The target is plasmid stabilization protein from Streptomyces.

Target sequence: MSAYRITFSAQARADLLALGELLAQEVLVGITAELGTDPHGGTSIERPLGGGPWDRVAFVAGWATVRYLVSEGPGIDPPVITVIRVIP

Starting antibody Fv, with its heavy chain (HC) and light chain (LC) each numbered sequentially: VH: EVQLVQSGAEVKKPGESLKISCKGSGYTFTNYAIAWVRQMPGKGLEWMGMIDPDDSATRYSPSFQGQVTISADKSITTAYLQWSSLKASDTAMYYCARLSVRNFLVPEYWGQGTLVTVSS VL: DIVMTQTPLSSPVTLGQPASISCRSSQSLLHSSGRTSLSWLQQRPGQPPRLLIYKGSTRASGVPDRFSGSGAGTDFTLKISRVEAEDVGVYYCMQDFRAPVTFGGGTKVEIK

Here is the predicted structure of the unmutated complex.
Amino acid sequence: MSAYRITFSAQARADLLALGELLAQEVLVGITAELGTDPHGGTSIERPLGGGPWDRVAFVAGWATVRYLVSEGPGIDPPVITVIRVIP
Amino acid sequence: EVQLVQSGAEVKKPGESLKISCKGSGYTFTNYAIAWVRQMPGKGLEWMGMIDPDDSATRYSPSFQGQVTISADKSITTAYLQWSSLKASDTAMYYCARLSVRNFLVPEYWGQGTLVTVSS
Amino acid sequence: DIVMTQTPLSSPVTLGQPASISCRSSQSLLHSSGRTSLSWLQQRPGQPPRLLIYKGSTRASGVPDRFSGSGAGTDFTLKISRVEAEDVGVYYCMQDFRAPVTFGGGTKVEIK
């Protein structure tokens, strides 16, 4: 399976800063380990208000709700996860 | 404490427009979607639609698509439900509810309701 | 659309006795993650709905433990172990497995 490149929106960066260093680090590790290898599996679902199967929500690190977009398919190399929100 | 405070009761005539409001407080408004639920007199609950105030994404139940408009103004932490032309059949109690992103679309907190009466 | 069917329509219960409400969905509400997308709401007379149970069996904050939810797949049950006067009202099941969100028709619990 291809590794996903992970990037963060401005709001996601602000969400992480608001958690504080220890909790933010916990979430970042979880995003990499859980979403970076399988962004469609585990607790991942399509965001109910999303535009399609690329707009996703998952639980990460056992407690954080992460909204993200998956960009993949022909002409996209590497595939990309864009984290939009991190909600504690 | 989380609160959803809805605008007051309305008495209208058929053909009039109406916009009712649901103001959220005690939480970060853009973190949670808001749903609108109709309850016709003596009847059960009907899901009308929902909005994510973060990006204004909306989703309507099929029977309400094109019948109402759901919107939000995050600067005043308020969601809206509006009709361009009311019908007598729009007479009902209307609730807003805050949905849990963590628990999908579970309505964890409810407004007090807005009674809309449409009669000729 | 997922159809939610509740029985009974009305449940008159002697104070202090148990009540049991059934909800059946037209398709499975079990997500591949193991989550059951079934909730129970209570609406007391003249009040807005209130969340009682979500994820099939998890009580919401502040809900007494005399309320319990059970079931799996398509068949679900809400039980009130000892009905109190404040439990009078209408109870709805609700699914959030697939859009649009749909409710059961409601079950009225009343003291006889």

Every structure and outcome described here is a computed prediction, and none comes from a measurement.

## Step 1: HC L105V

HC L105V, in CDR-H3, ranks lower than the starting design. The leucine rests against target P48, while the valine version cannot be placed on the target with confidence. Valine is shorter and may not reach the proline ring, though there is no reliable structure to confirm that. The starting sequence remains the working design.

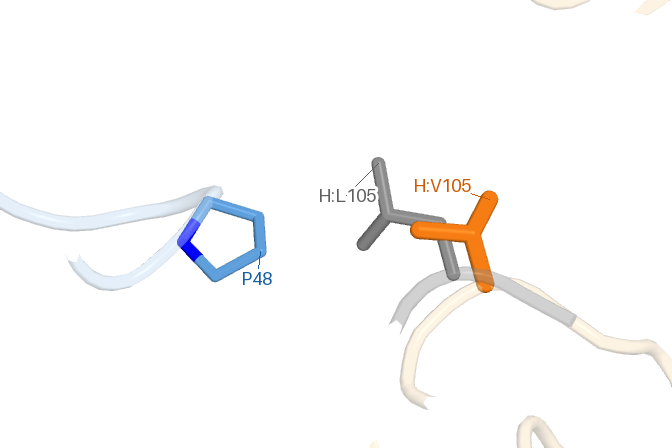
HC L105V beside target P48, with the old side chain in gray, the new one in orange and the target in blue. Here and below, any dashes link polar atoms that lie close in one sampled model; some don't hold up in repeat predictions, and the text doesn't count them.

## Step 2: LC F97L

With LC F97L, in CDR-L3, the design comes out ahead in the prediction. Neither phenylalanine nor leucine makes a consistent contact with the target, so the contacts do not explain the gain. LC L97 joins the working design.

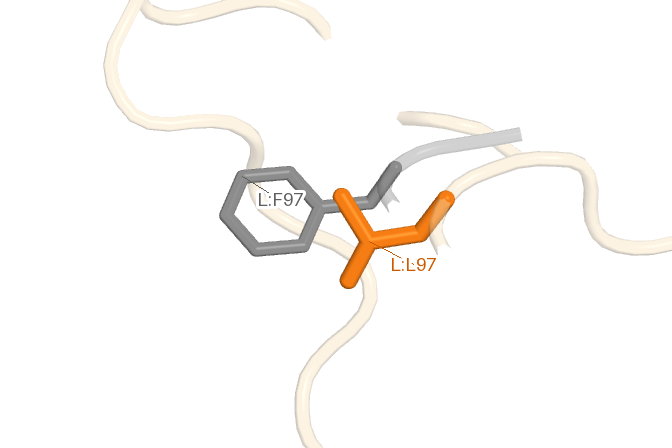
LC F97L, with no target residue near enough to be drawn.

## Step 3: HC N31S, V101I and R102Y

This step combines HC N31S in CDR-H1 with HC V101I and R102Y in CDR-H3, and the modelled interface deteriorates. Serine keeps the hydrogen bond from HC 31 to target R85 but loses the packing against target I87. HC V101 lay against target T65 and I87, whereas isoleucine finds no lasting partner.

HC R102 leaned on target F59 and hydrogen-bonded to the backbone of target W63; tyrosine only grazes target V57 and T65. All three positions give something up, so the blame cannot be assigned to one. None of the edits is kept.

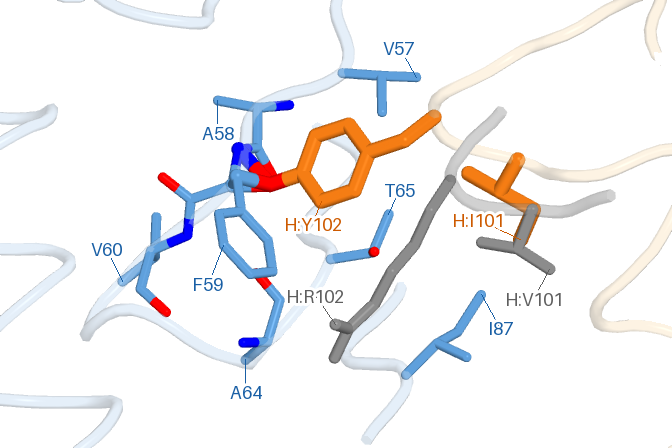
HC R102Y and V101I near target residues including V57, F59, T65 and I87.

## Step 4: HC A33Y, R102A and N103L

HC A33Y in CDR-H1, together with HC R102A and N103L in CDR-H3, ranks higher. Where HC A33 hardly reached target L49, the tyrosine now packs against it, offering a broad ring to a hydrophobic side chain. HC A102 gives up the arginine's contacts with target F59 and W63 and just brushes target T65. HC L103 makes light contact with target F59, where asparagine had no regular partner.

Better coverage of target L49 is a plausible source of the gain, but this step does not separate the edits. All three enter the working design.

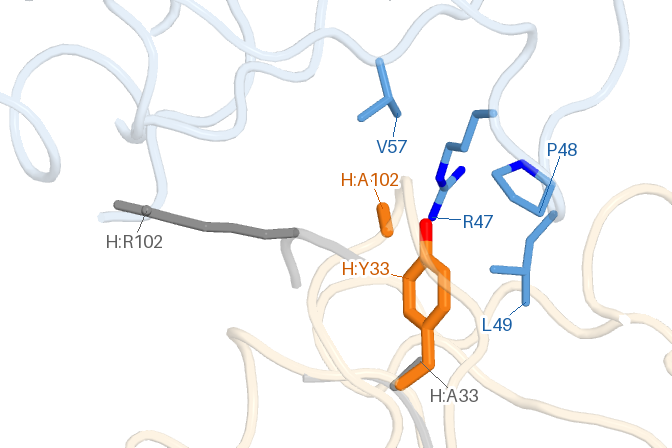
HC R102A and A33Y with target R47, P48, L49 and V57, the old binder overlaid on the new pose.

## Step 5: HC N31M

HC N31M leaves the ranking about where it was. Asparagine hydrogen-bonds to target R85 and sits against target I87. Methionine drops that bond but lies along target I87 and P88, while HC T30 picks up a hydrogen bond to target R85. The new contacts may offset the lost one. With no clear gain, HC N31 stays.

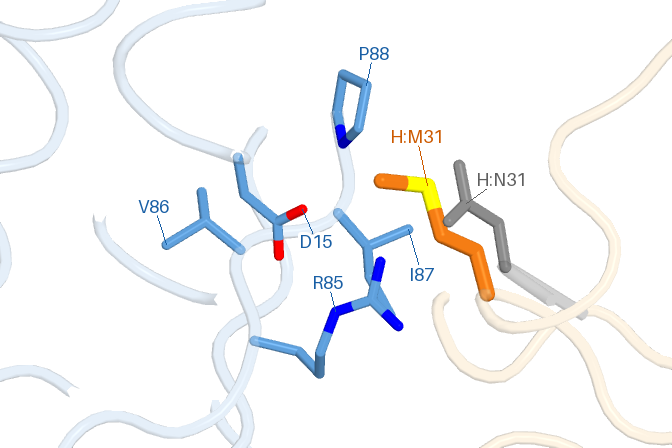
HC N31M among target D15, R85, V86, I87 and P88.

## Step 6: HC D55Q

The CDR-H2 edit HC D55Q ranks far lower. The aspartate forms salt bridges with target R47 and R67, and with glutamine the prediction no longer settles on a dependable complex. Glutamine can hydrogen-bond, but it is longer and uncharged, which suggests that this pair of arginines needs a negative partner. The aspartate is retained.

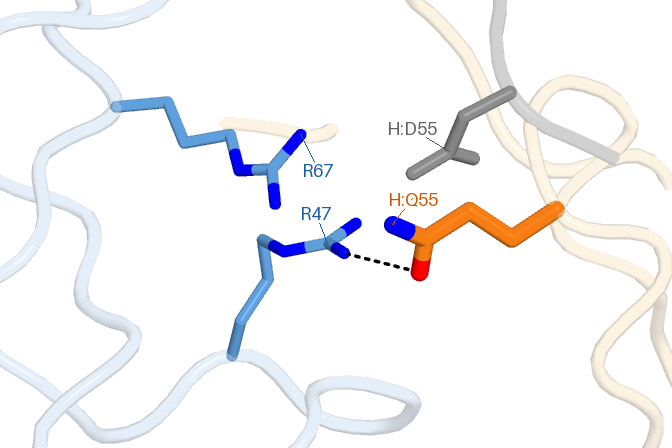
HC D55Q next to target R47 and R67.

## Step 7: HC D52I

HC D52I, in the same loop, comes out far behind in the prediction. HC D52 makes a salt bridge with target R47 and also packs against target L49. The isoleucine variant has no trustworthy pose. A hydrophobic side chain might suit the leucine, but it cannot balance the arginine's charge, which is a likely reason for the drop. The edit is discarded.

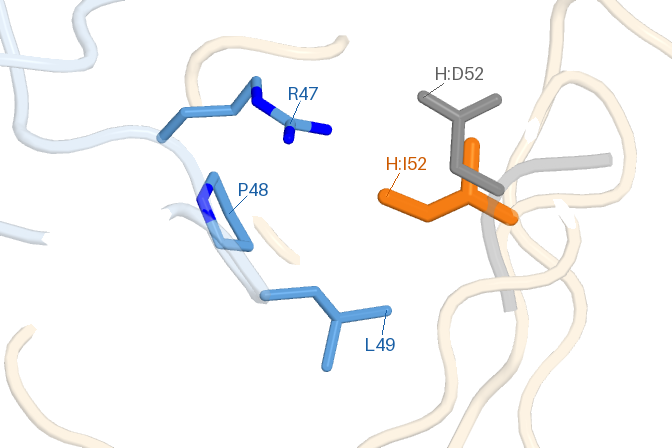
HC D52I with target R47, P48 and L49.

## Step 8: HC D52E

With HC D52E, the modelled interface deteriorates sharply. Glutamate keeps the charge that aspartate presents to target R47, yet the placement of the antibody again becomes uncertain. Taken with the isoleucine result, this suggests that geometry matters along with charge: an extra methylene may push the carboxylate out of position or crowd target L49. The working design keeps HC D52.

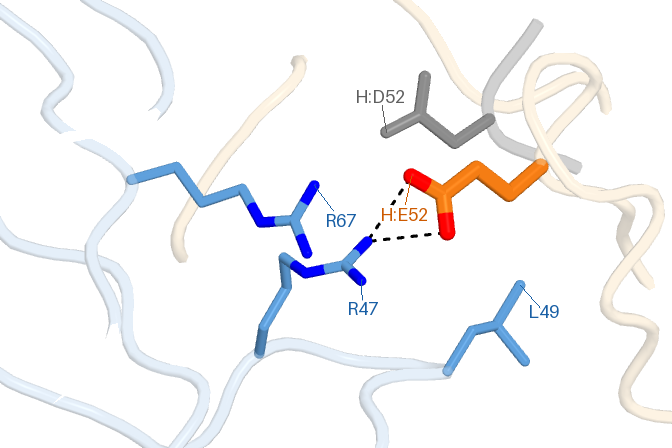
HC D52E with target R47, L49 and R67.

## Step 9: HC L99I, HC V106I and LC S37V

HC L99I and V106I in CDR-H3, plus LC S37V in CDR-L1, rank lower as a set. None of these positions holds a steady contact with the target before or after. Elsewhere, HC L103 gains packing against target T43 and HC V101 loses its contact with target T65. The edits may shift CDR-H3 indirectly, though their separate effects are unknown. All are dropped.

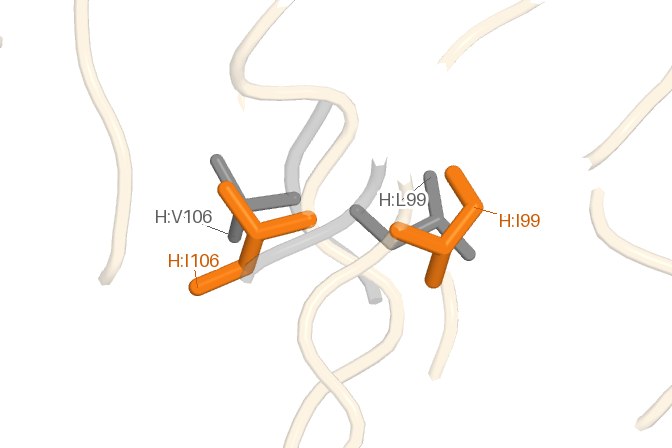
HC L99I and V106I, with no target residue close enough to appear.

## Step 10: HC D55S, A57V and L103F

Combining HC D55S and A57V in CDR-H2 with HC L103F in CDR-H3 puts the design far behind in the prediction. Several contacts are actually added. HC V57 settles against target L49, HC F103 against target F59 and HC A102 against target T65, while HC Y33 hydrogen-bonds to the backbone of target L49.

The losses fall on the arginines. Serine at HC 55 abandons the salt bridges to target R47 and R67, and target R85 loses both its salt bridge with HC D54 and its hydrogen bond to the HC T30 backbone. Extra packing apparently cannot make up for this polar network, although no single edit is isolated. The working design is unchanged.

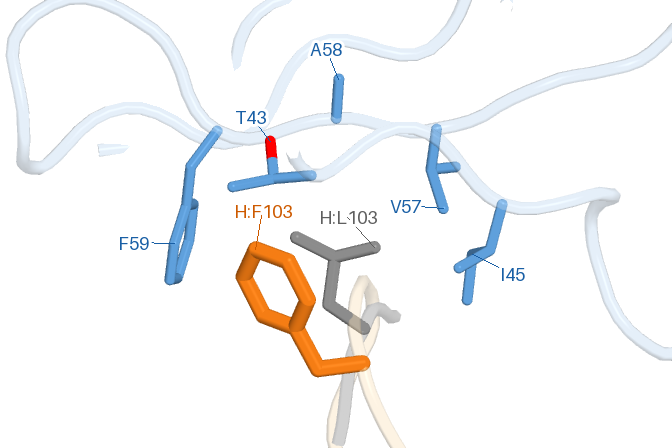
HC L103F among target T43, I45, V57, A58 and F59.

## Step 11: HC A57I

On its own, HC A57I ranks far lower. The alanine sits just within reach of target R47 and L49, and isoleucine leaves the model without a confident arrangement. A bulky, branched residue may crowd the spot where target R47 meets HC D52 and D55. That would also fit the valine in step 10, though other edits accompanied it. Alanine stays.

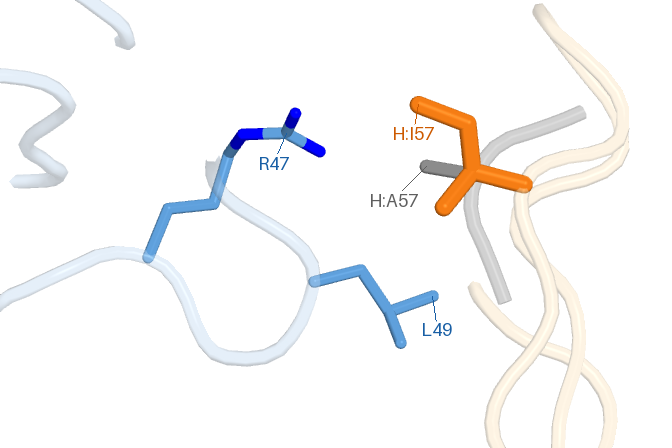
HC A57I beside target R47 and L49.

## Step 12: HC A102R, L103N and F104Y

HC A102R and L103N restore two starting residues, HC F104Y adds a hydroxyl next door, and the result is roughly level with the working design. Arginine skims target T65 and I87, much as alanine skimmed T65. Asparagine, like leucine, only brushes target F59, and tyrosine loses the phenylalanine's faint contact with that residue.

Only marginal contacts change, which may explain the tie. It also hints that HC A33Y mattered most in step 4, although HC F104Y clouds the comparison. These edits are not carried forward.

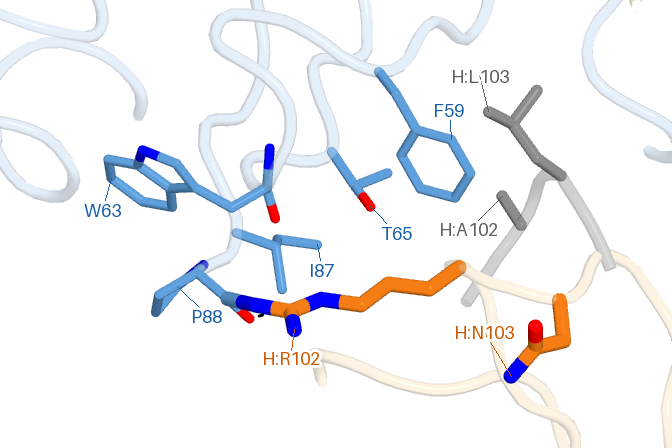
HC A102R and L103N with target F59, W63, T65, I87 and P88, the old binder overlaid on the new pose.

## Step 13: HC L105F

The modelled interface deteriorates with HC L105F. Both side chains pack against target P48, so the contacts alone do not account for the difference. Since the smaller valine also ranked lower, the site may prefer leucine's particular size and shape. HC L105 remains.

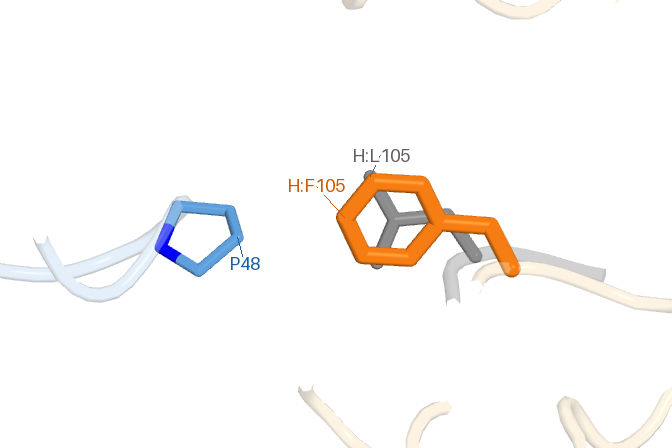
HC L105F beside target P48.

## Step 14: HC N31G

HC N31G comes out far behind in the prediction. Without a side chain, this position loses its hydrogen bond to target R85 and keeps only a slight touch on target I87. The surroundings rearrange: HC T28 and Y32 now lie against target I87, and HC T30 swaps its backbone hydrogen bond to target R85 for another hydrogen bond to the same residue. HC D55 also loses its salt bridge with target R67.

Methionine was tolerated here, so the asparagine's hydrogen bond is probably not the whole story. A side chain large enough to pack on target I87 may steady the loop, whereas glycine allows it more freedom. The edit is set aside.

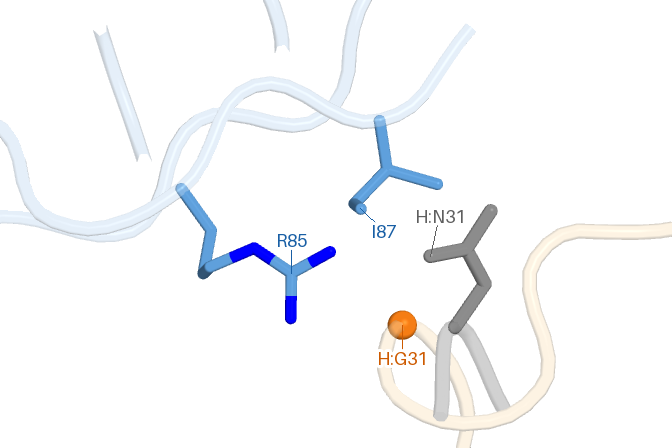
HC N31G with target R85 and I87.

## Step 15: HC F104P

HC F104P ranks lower than the working design. The phenylalanine only grazes target F59, while proline packs against target I45 and P48. HC Y33 also gains a hydrogen bond to target R47, and HC V101 gains contact with target I87. These additions do not explain the decline. Proline restricts the backbone and removes an amide hydrogen, which might strain CDR-H3. Phenylalanine is kept.

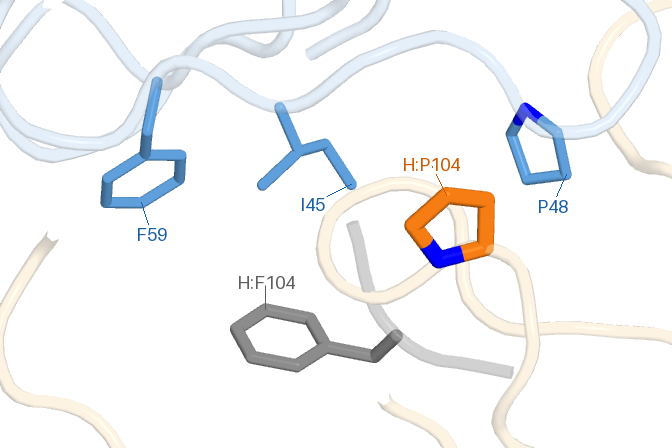
HC F104P near target I45, P48 and F59.

## Step 16: HC V101N

With HC V101N, the modelled interface improves. Valine rested on target T65, whereas asparagine lies against target F59, and HC D52 adds packing against its salt-bridge partner, target R47. A flat amide can sit well on an aromatic ring, and removing a branch next to the backbone may help the loop settle. The isoleucine tried in step 3 kept that branch. HC N101 becomes part of the working design.

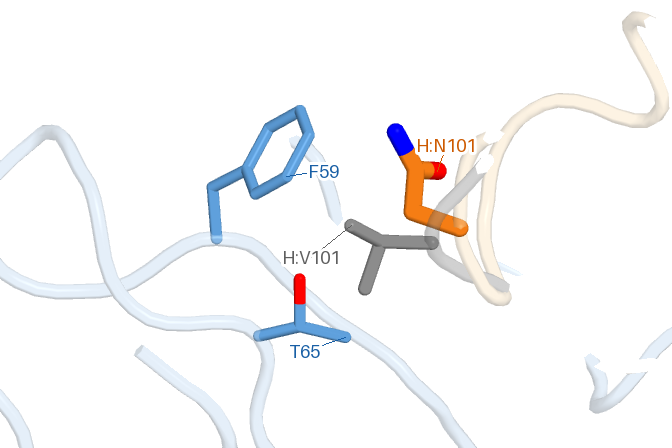
HC V101N with target F59 and T65.

## Step 17: HC Y32H, HC E108D and LC G56A

HC Y32H in CDR-H1, HC E108D in CDR-H3 and LC G56A in CDR-L2 together make little difference to the ranking. Neither the old nor the new residues engage the target consistently, which fits the neutral result. The working design stays as it is.

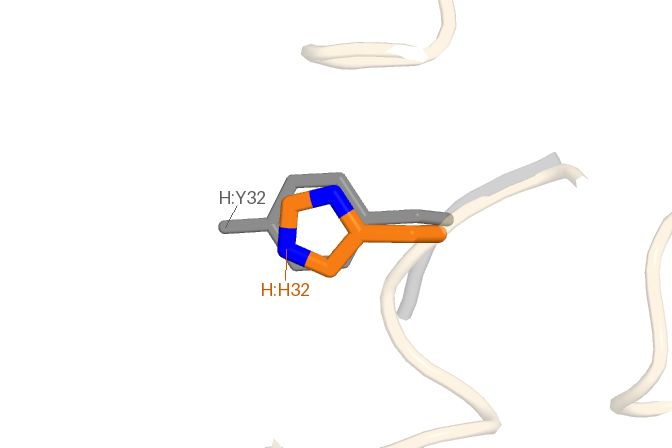
HC Y32H, with no target residue within drawing range.

## The final design and what the target wants

The best design is the one reached in step 16, and it ranks far higher than the start, with a confidently predicted interface. It carries HC A33Y, V101N, R102A and N103L, along with LC F97L.

Final sequence: VH: EVQLVQSGAEVKKPGESLKISCKGSGYTFTNYYIAWVRQMPGKGLEWMGMIDPDDSATRYSPSFQGQVTISADKSITTAYLQWSSLKASDTAMYYCARLSNALFLVPEYWGQGTLVTVSS VL: DIVMTQTPLSSPVTLGQPASISCRSSQSLLHSSGRTSLSWLQQRPGQPPRLLIYKGSTRASGVPDRFSGSGAGTDFTLKISRVEAEDVGVYYCMQDLRAPVTFGGGTKVEIK

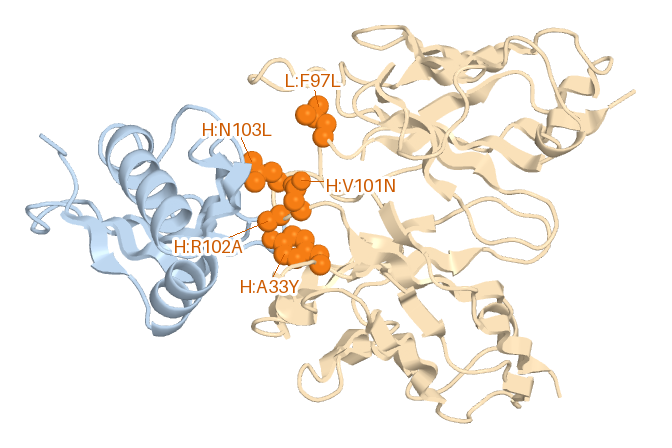
The whole final complex, with the target in pale blue, the binder in pale orange and side chains that differ from the start as orange spheres.

Above all, the predictions favor short acidic side chains facing the target's arginines. HC D52 pairs with target R47, HC D55 with target R47 and R67, and HC D54, never edited here, with target R85. Nearby, they favor a side chain at HC 31 that packs against target I87, with asparagine and methionine faring about equally.

Around target P48 and L49, the preference is for closely fitted packing: tyrosine at HC 33, leucine at HC 105 and a small alanine at HC 57, supported by the unedited HC M50 and R59. Target F59 is covered by asparagine at HC 101, leucine at HC 103 and phenylalanine at HC 104. In the final model HC L103 also reaches target T43, I45, V57 and A58, though its own contribution was never isolated. Leucine is favored at LC 97 for reasons the contacts do not reveal.

The predictions argue against neutralizing HC 52 or 55, lengthening the acid at HC 52, adding bulk at HC 57, resizing HC 105, and placing glycine at HC 31 or proline at HC 104. They favor added packing that leaves the salt bridges intact.